The target is a RidA family protein.

Target sequence: MDRQHVSTGTEWESAVGYSRAVRVGPHVHVAGTTATDAAGELVGRGDPGEQTRQALENVARALDEAGASIEDVVRTRLYVTDVEDWEAIGEAHAAVFGAVRPATSMVEVARLIDSAMCVEIEATAIVADAATDGARDDDTPDDGTADGSTPDGSTVDCSTIDGSTAAVDAGTE

Starting nanobody, numbered sequentially along the chain: QVQLVETGGGLVQPGGSLRLSCTASGFTDDFYSLTWYRQAPGKQRELVAVISIRFGVTNYTDSVRGRFTISRDNTKNMVYLQMNSLKPEDTAVYYCNVNFGDSWGQGTQVTVSS

Computed backbone of the complex, before any changes:
């Protein structure tokens, strides 16, 4: 059974029983990912575009640790708290996936685990490696670069700020 | 403000080659994708090639795959479209833009004619 679990090292993963990503053969499943930084703090409060950028950087990192890359992604699902944010979220998604064009869904949900979160993203990748049963993980990260475009996100949406649920934030990444 | 300027077009015979350049300025980082589009007279603008600047991933419309190559030089803030084996059907004004970009440059004319 060739199964790999990717962990971010948080105590929340073992407490709740989930992984950052799971790889089985060529298949990689990245758990729902939000806009937390390395310290577990939310990035881009009130800014769904910036939250999407950070969440996708975190997805890219999880893919890399599982021996995959952005170009292997075949599906993304974007759970958003306000679908009217679609342009800002879509712009950040296209900055990563403009060439890859995965099968994508964006759906509005009543809420995410923290009220300050605007977007949560899960991804599925299939590594197009030959059917060779390799003992090594040798995927080199694709070192793209990114633009922090500055859409004015002040008009909508995830403006309700409540930082009192920080423990929940750390657990979901 | 982001500015994108296209250069390198010209007149070329079928089977010839051209290299188009897109000079990108006003970006604060590399988190964007850049796309070459083209528009022939009387037709809608169509995607030709795309590159994720941060991740280096590329893709092409089927009619140019294997003939055109998109590439980047981040040290010069340039994106290139190398066009080989050109056909009369490639005659168009070529534009570069970012996703969700609502401002278009003048473009660069490519004419493939015997």
């Amino acid at each position: 059974m060739d199964r790999q679990h990717v962990s971010t090292g948080t105590e929340w993963e073992s407490a709740v029983g989930y992984s950052r990503a799971v790889r089985v053969g060529p298949h990689v499943h990245v758990a729902g990912t939000t806009a937390t930084d390395a310290a577990g703090e939310l990035v881009g409060r009130g800014d769904p575009g910036e939250q999407t950028r950070q969440a996708l950087e975190n997805v890219a990192r999880a893919l890399d640790e599982a021996g995959a890359s952005i170009e292997d992604v075949v599906r993304t699902r974007l759970y958003v708290t306000d679908v009217e944010d679609w342009e800002a979220i879509g712009e950040a998604h296209a900055a990563v996936f403009g060439a890859v064009r995965p099968a994508t869904s964006m759906v509005e949900v009543a809420r995410l685990i923290d009220s300050a979160m605007c977007v949560e993203i899960e991804a599925t990748a299939i590594v197009a490696d030959a059917a060779t049963d390799g003992a090594r993980d040798d995927d080199t990260p694709d070192d793209g670069t990114a633009d922090g475009s500055t859409p004015d996100g002040s008009t909508v949406d995830c403006s309700t700020i409540d930082g009192s649920t920080a423990a929940v934030d750390a657990g979901t990444e | 403000q982001v500015q994108l300027v296209e250069t390198g077009g010209g007149l070329v015979q079928p089977g010839g080659s051209l290299r188009l350049s897109c000079t990108a300025s006003g970006f604060t980082d590399d988190f964007y994708s850049l796309t070459w589009y083209r528009q022939a007279p009387g037709k809608q603008r169509e995607l030709v090639a795309v590159i994720s600047i941060r991740f280096g991933v590329t893709n092409y419309t089927d009619s140019v795959r294997g003939r055109f190559t998109i590439s980047r030089d981040n040290t010069k803030n340039m994106v290139y479209l190398q066009m080989n084996s050109l056909k009369p059907e490639d005659t168009a004004v070529y534009y570069c833009n970012v996703n969700f970009g609502d401002s278009w440059g003048q473009g660069t004319q490519v004419t493939v004619s015997s």

Every structure and binding outcome here comes from prediction rather than measurement.

## Variant 1: F27L, D29G, R54G

The binder's D29 (CDR1) and R54 (CDR2) form salt bridges with target R53 and E57, respectively, while F27 has no consistent contact. Here's what F27L, D29G and R54G do to this binder: they sharply lower predicted affinity.

No reliable complex emerges, so the starting design remains the parent. Removing the paired charges is a likely cause, though the mutations are not tested separately.

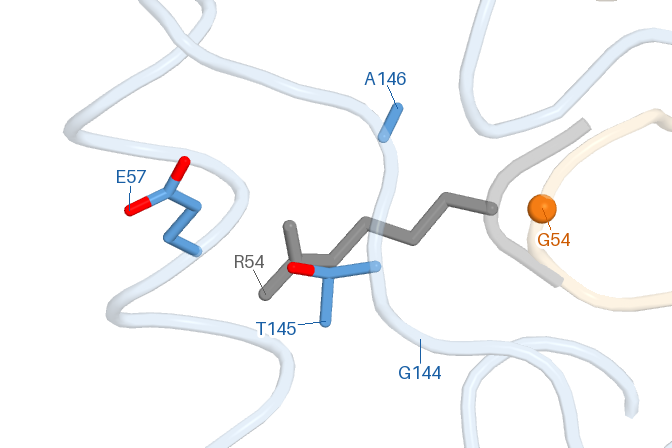
R54G near target E57, with the old side chain gray, the new one orange and target residues blue. Here and below, any dashes link polar atoms that lie close in one sampled model; the text counts only contacts that most of the models share.

## Variant 2: D29A, F55Y

D29A removes the charge facing target R53, and F55Y adds a hydroxyl to a ring lying against target A60, I70 and V96. The prediction is that the pair may render the binder far less potent at binding than the parent.

The binding mode becomes uncertain. The lost salt bridge or a polar group in a hydrophobic patch could be responsible.

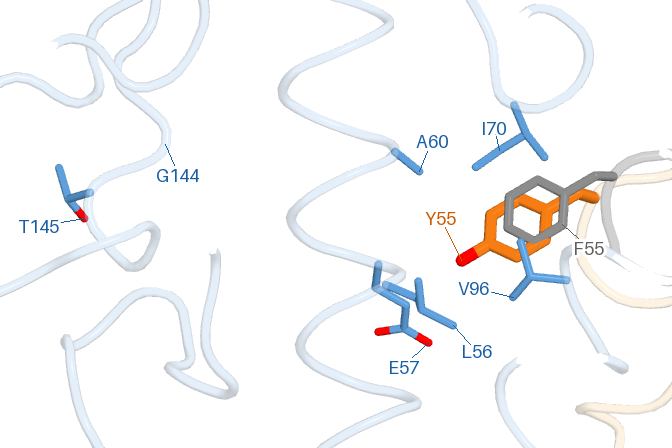
F55Y beside target A60, I70 and V96.

## Variant 3: D30T, F31I, F55N

Binder D30 has no stable partner, F31 rests on target R53, A92, A95 and V96, and F55 covers the neighbouring hydrophobic patch. In the D30T, F31I, F55N variant, the modelled interaction is greatly weakened.

The nanobody cannot be placed with confidence, plausibly because smaller side chains cannot replace the surface the aromatic rings supplied.

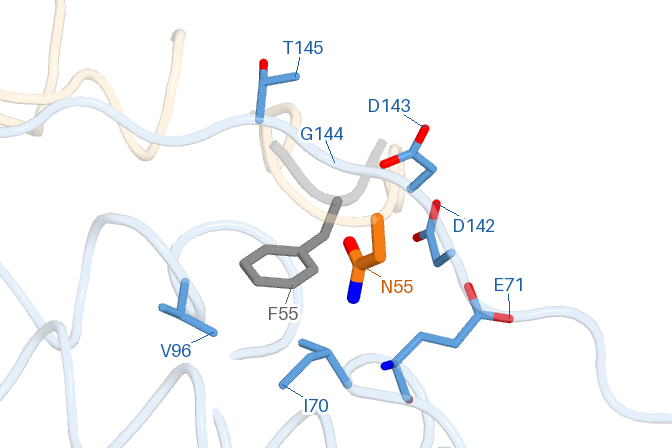
F55N overlaid on the parent's pose, near target I70, E71 and V96.

## Variant 4: F31W

F31W enlarges the CDR1 ring that meets target R53, A92, A95 and V96. Predicted affinity is higher than the parent's, and this variant becomes the new parent.

W31 keeps target R53, A95 and V96 and exchanges A92 for E57. The binder shifts, and its F55 leaves target I70. The broader indole probably covers this helical surface better, including the aliphatic stems of the charged residues.

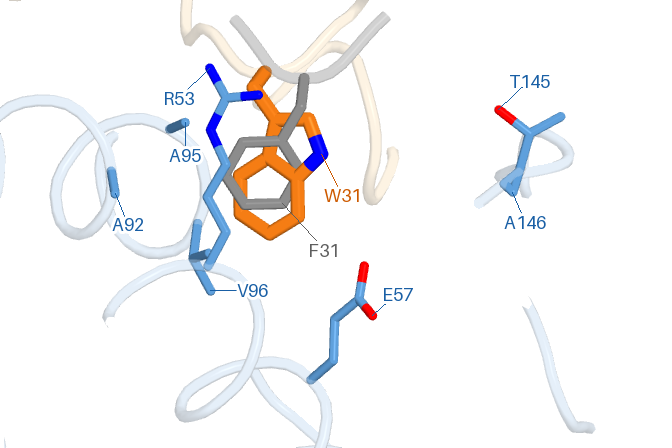
F31W among target R53, E57, A92, A95 and V96.

## Variant 5: F100L

In CDR3, F100 lies across target W86, E87, G90 and E91. With F100L introduced, computed affinity holds roughly steady, and the parent is retained.

The binder repositions, leaving L100 against target E91 alone. The contacts do not explain why the smaller footprint costs so little.

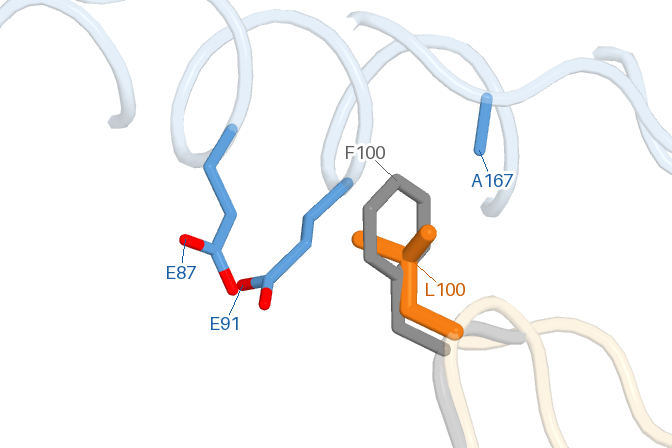
F100L near target E87 and E91, with the parent overlaid on the new pose.

## Variant 6: R54Y

Binder R54 pairs with the carboxylate of target E57. Here's what R54Y does: it lowers predicted affinity drastically.

No dependable pose is found. Tyrosine can donate a hydrogen bond but lacks a positive charge, suggesting that the salt bridge matters.

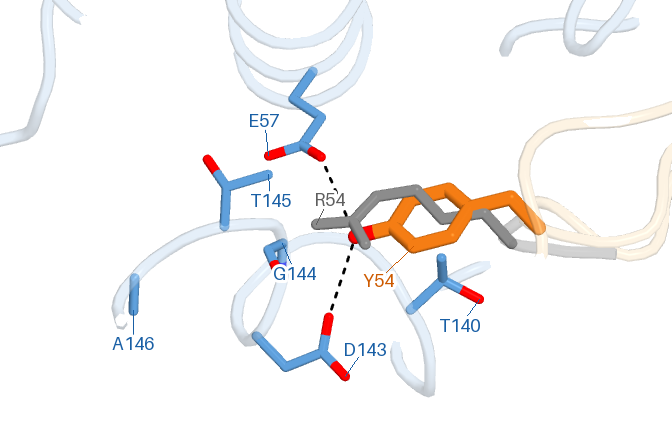
R54Y beside target E57.

## Variant 7: Y32F, T58I, N99Y

Binder Y32 and T58 only graze target A95 and A99, respectively, while binder N99 sits against target A94. Together, Y32F, T58I and N99Y are predicted to render the binder far more potent at binding. All three pass into the new parent.

F32 and I58 remain peripheral. Y99 keeps target A94, extends over G98 and hydrogen bonds to the G98 backbone, which glycine leaves accessible. That makes N99Y a plausible contributor, although no variant isolates it.

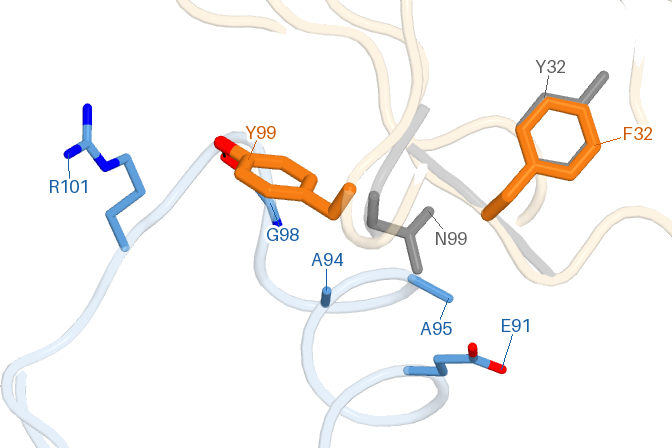
N99Y and Y32F with target A94, A95 and G98.

## Variant 8: S52H, Y99H, F100L

Binder S52 and Y99 hydrogen bond to the target backbone at A95 and G98, respectively, and F100 now contacts target W86, G90, E91 and A94. In the S52H, Y99H, F100L variant, the predicted interaction is severely weakened.

The model settles on no convincing arrangement. Since an earlier parent tolerates F100L, suspicion falls on the histidines: H52 may crowd the target backbone, and H99 may not reproduce tyrosine's bond.

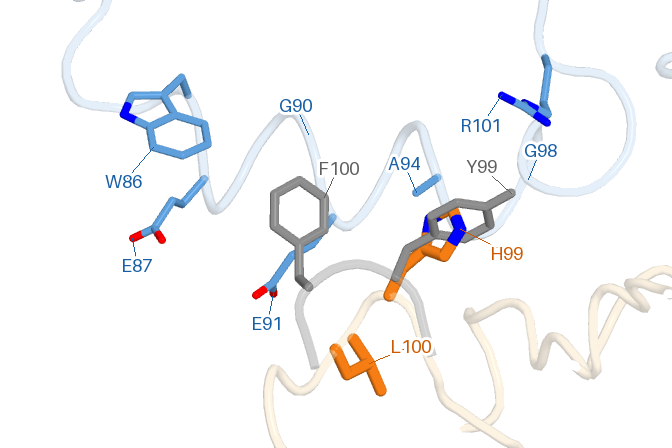
F100L and Y99H overlaid on the parent's pose, near target W86, E91, A94 and G98.

## Variant 9: R54H

R54H puts a shorter, mostly neutral side chain in place of the arginine paired with target E57. Computed affinity is much lower than the parent's.

In a shifted pose, H54 still touches E57 and hydrogen bonds to it. As with tyrosine, a hydrogen bond donor seems a poor substitute for arginine's charge and reach.

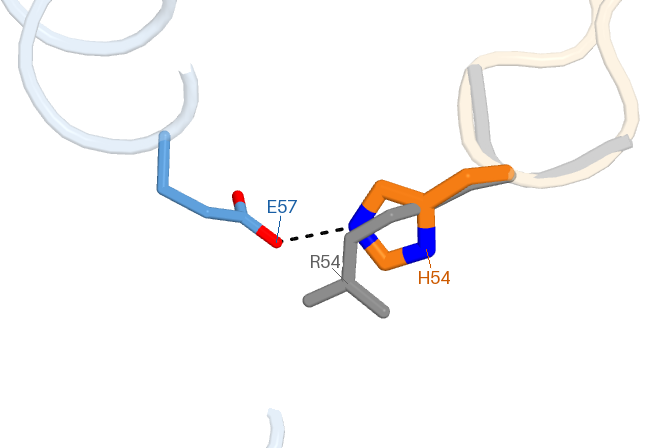
R54H and target E57, with the parent overlaid on the new pose.

## Variant 10: V57I, F100I

Binder V57 nestles against target I70, E71 and A99, and F100 against target W86, G90, E91 and A94. With V57I and F100I introduced, predicted affinity falls.

The pose changes: I57 adds target V100 and F55 regains target I70, but I100 keeps only E91. Leucine at binder position 100 has that same footprint without a clear penalty, so the cost may come from isoleucine's branching there or from extra bulk at 57.

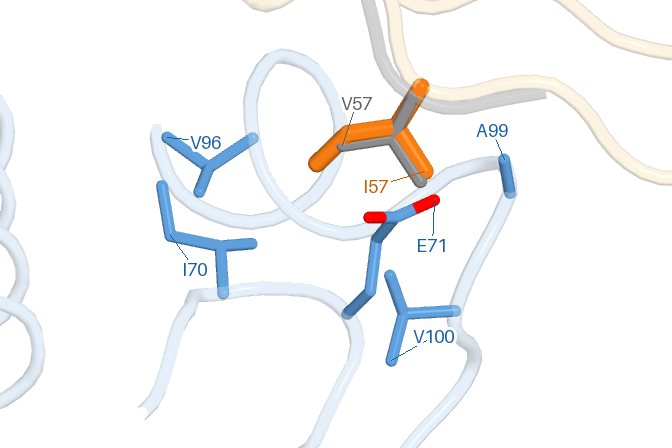
V57I among target I70, E71, A99 and V100.

## Variant 11: F55A

F55A removes a ring that, in this parent, leans on target V96 alone. Here's what the mutation does: it cuts modelled affinity steeply.

No trustworthy complex is predicted. Despite its limited contacts, the ring appears to provide hydrophobic coverage that a methyl group cannot.

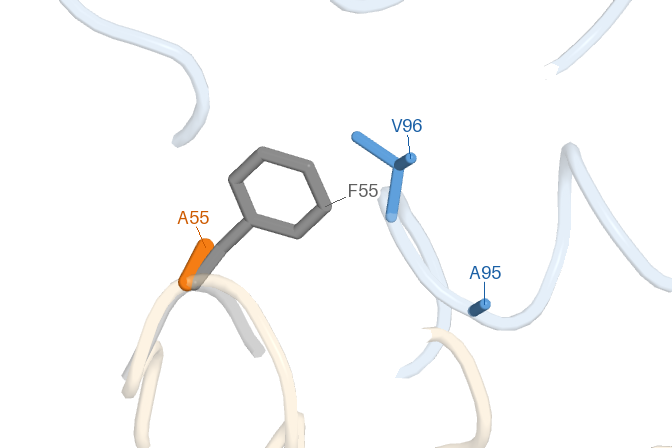
F55A overlaid on the parent's pose, near target A95 and V96.

## Variant 12: V57T

V57T swaps a methyl for a hydroxyl beside target I70, E71 and A99. By prediction, it may render the binder much less potent at binding than the parent.

The binder moves, and T57 meets target E71 and V100 while losing I70 and A99. Threonine and valine are similar in shape, so polarity is the likely problem.

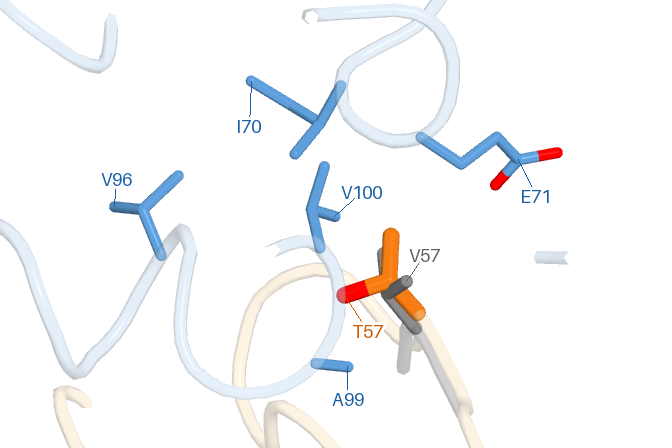
V57T with target I70, E71, A99 and V100.

## Variant 13: F55W, N59S

Binder F55 contacts target V96, while N59 touches target A99 and hydrogen bonds to its backbone. In the F55W, N59S variant, the computed interaction is strengthened, and both mutations join the parent.

W55 spans target E57, A60 and V96, and S59 preserves the interactions with A99. As the pose adjusts, framework L47 reaches target R101 and V57 loses target I70. A larger ring plausibly fills the patch better, but the smaller serine may also help.

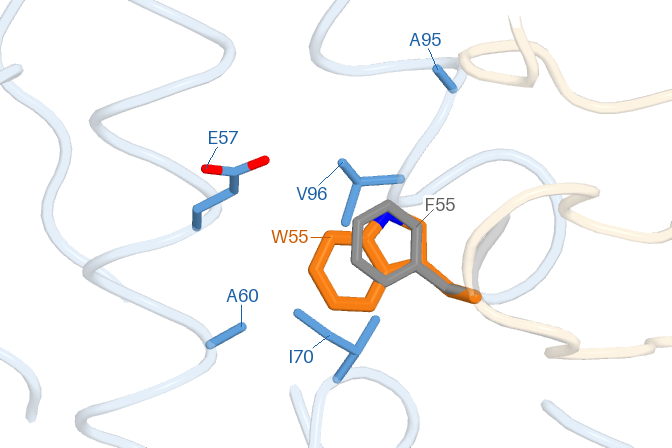
F55W near target E57, A60 and V96, with the previous parent overlaid on the new pose.

## Variant 14: V57D

V57D places a negative charge where valine contacts target E71 and A99. Expected affinity is far lower than the parent's.

The binder has no well-defined placement. Aspartate probably repels E71 and is costly to bury, consistent with the result for threonine.

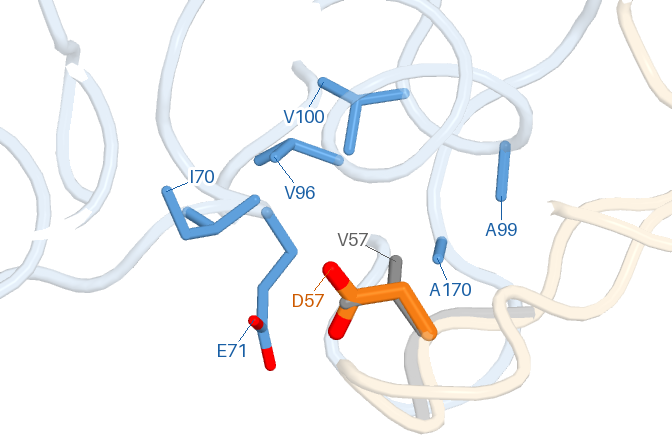
V57D overlaid on the parent's pose, near target I70, E71 and A99.

## Variant 15: D29S, V57I, S59N

Binder D29 pairs with target R53, V57 touches target E71 and A99, and S59 bonds to the A99 backbone. With D29S, V57I and S59N introduced, predicted affinity falls sharply, so the parent stands.

S29 has no lasting contact, I57 adds target I70 and V100, and N59 keeps the backbone bond. The binder shifts, separating its L47 from target R101. The missing salt bridge is a likely cause, though D29 is never mutated alone.

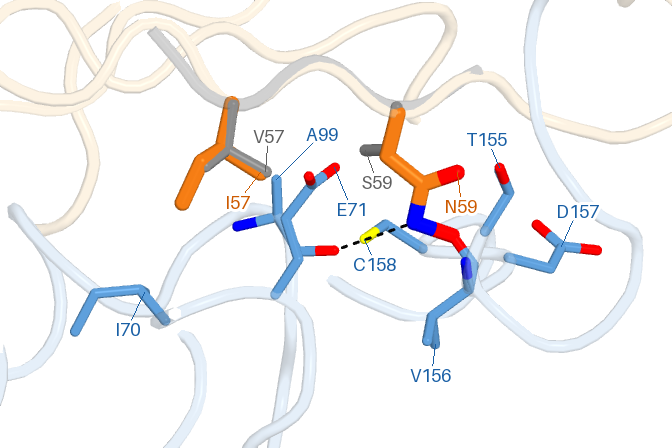
V57I and S59N near target I70, E71 and A99, with the parent overlaid on the new pose.

## What the predictions favor

The best design is variant 13, carrying F31W, Y32F, F55W, T58I, N59S and N99Y. It has a confidently modelled interface and is predicted to bind far better than the starting nanobody.

Final sequence: QVQLVETGGGLVQPGGSLRLSCTASGFTDDWFSLTWYRQAPGKQRELVAVISIRWGVISYTDSVRGRFTISRDNTKNMVYLQMNSLKPEDTAVYYCNVYFGDSWGQGTQVTVSS

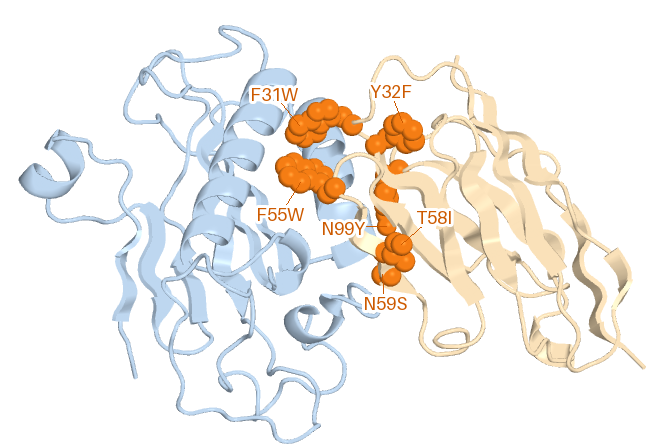
The final complex, with the target pale blue, the binder pale orange and side chains that differ from the start as orange spheres.

The predictions favor large aromatics against this target's helices: W31 and W55 around target V96, and Y99 over target A94 and G98. Of these, only W31 shows its benefit in isolation. Binder F100 covers the stretch from target W86 to A94, although leucine is tolerated in an earlier parent.

They also favor complementary charges, with binder R54 facing target E57 and, less certainly, binder D29 facing target R53. Small polar residues at binder positions 33, 52 and 59 bond to the target backbone at A94, A95 and A99, while the binder's L47, V50 and V57 supply nonpolar packing.

The changes to avoid are removing either salt bridge, shrinking the aromatic at 55, and putting a polar or acidic residue at 57. Isoleucine at 57 and histidine at 52 or 99 also warrant caution, though they appear only alongside other mutations.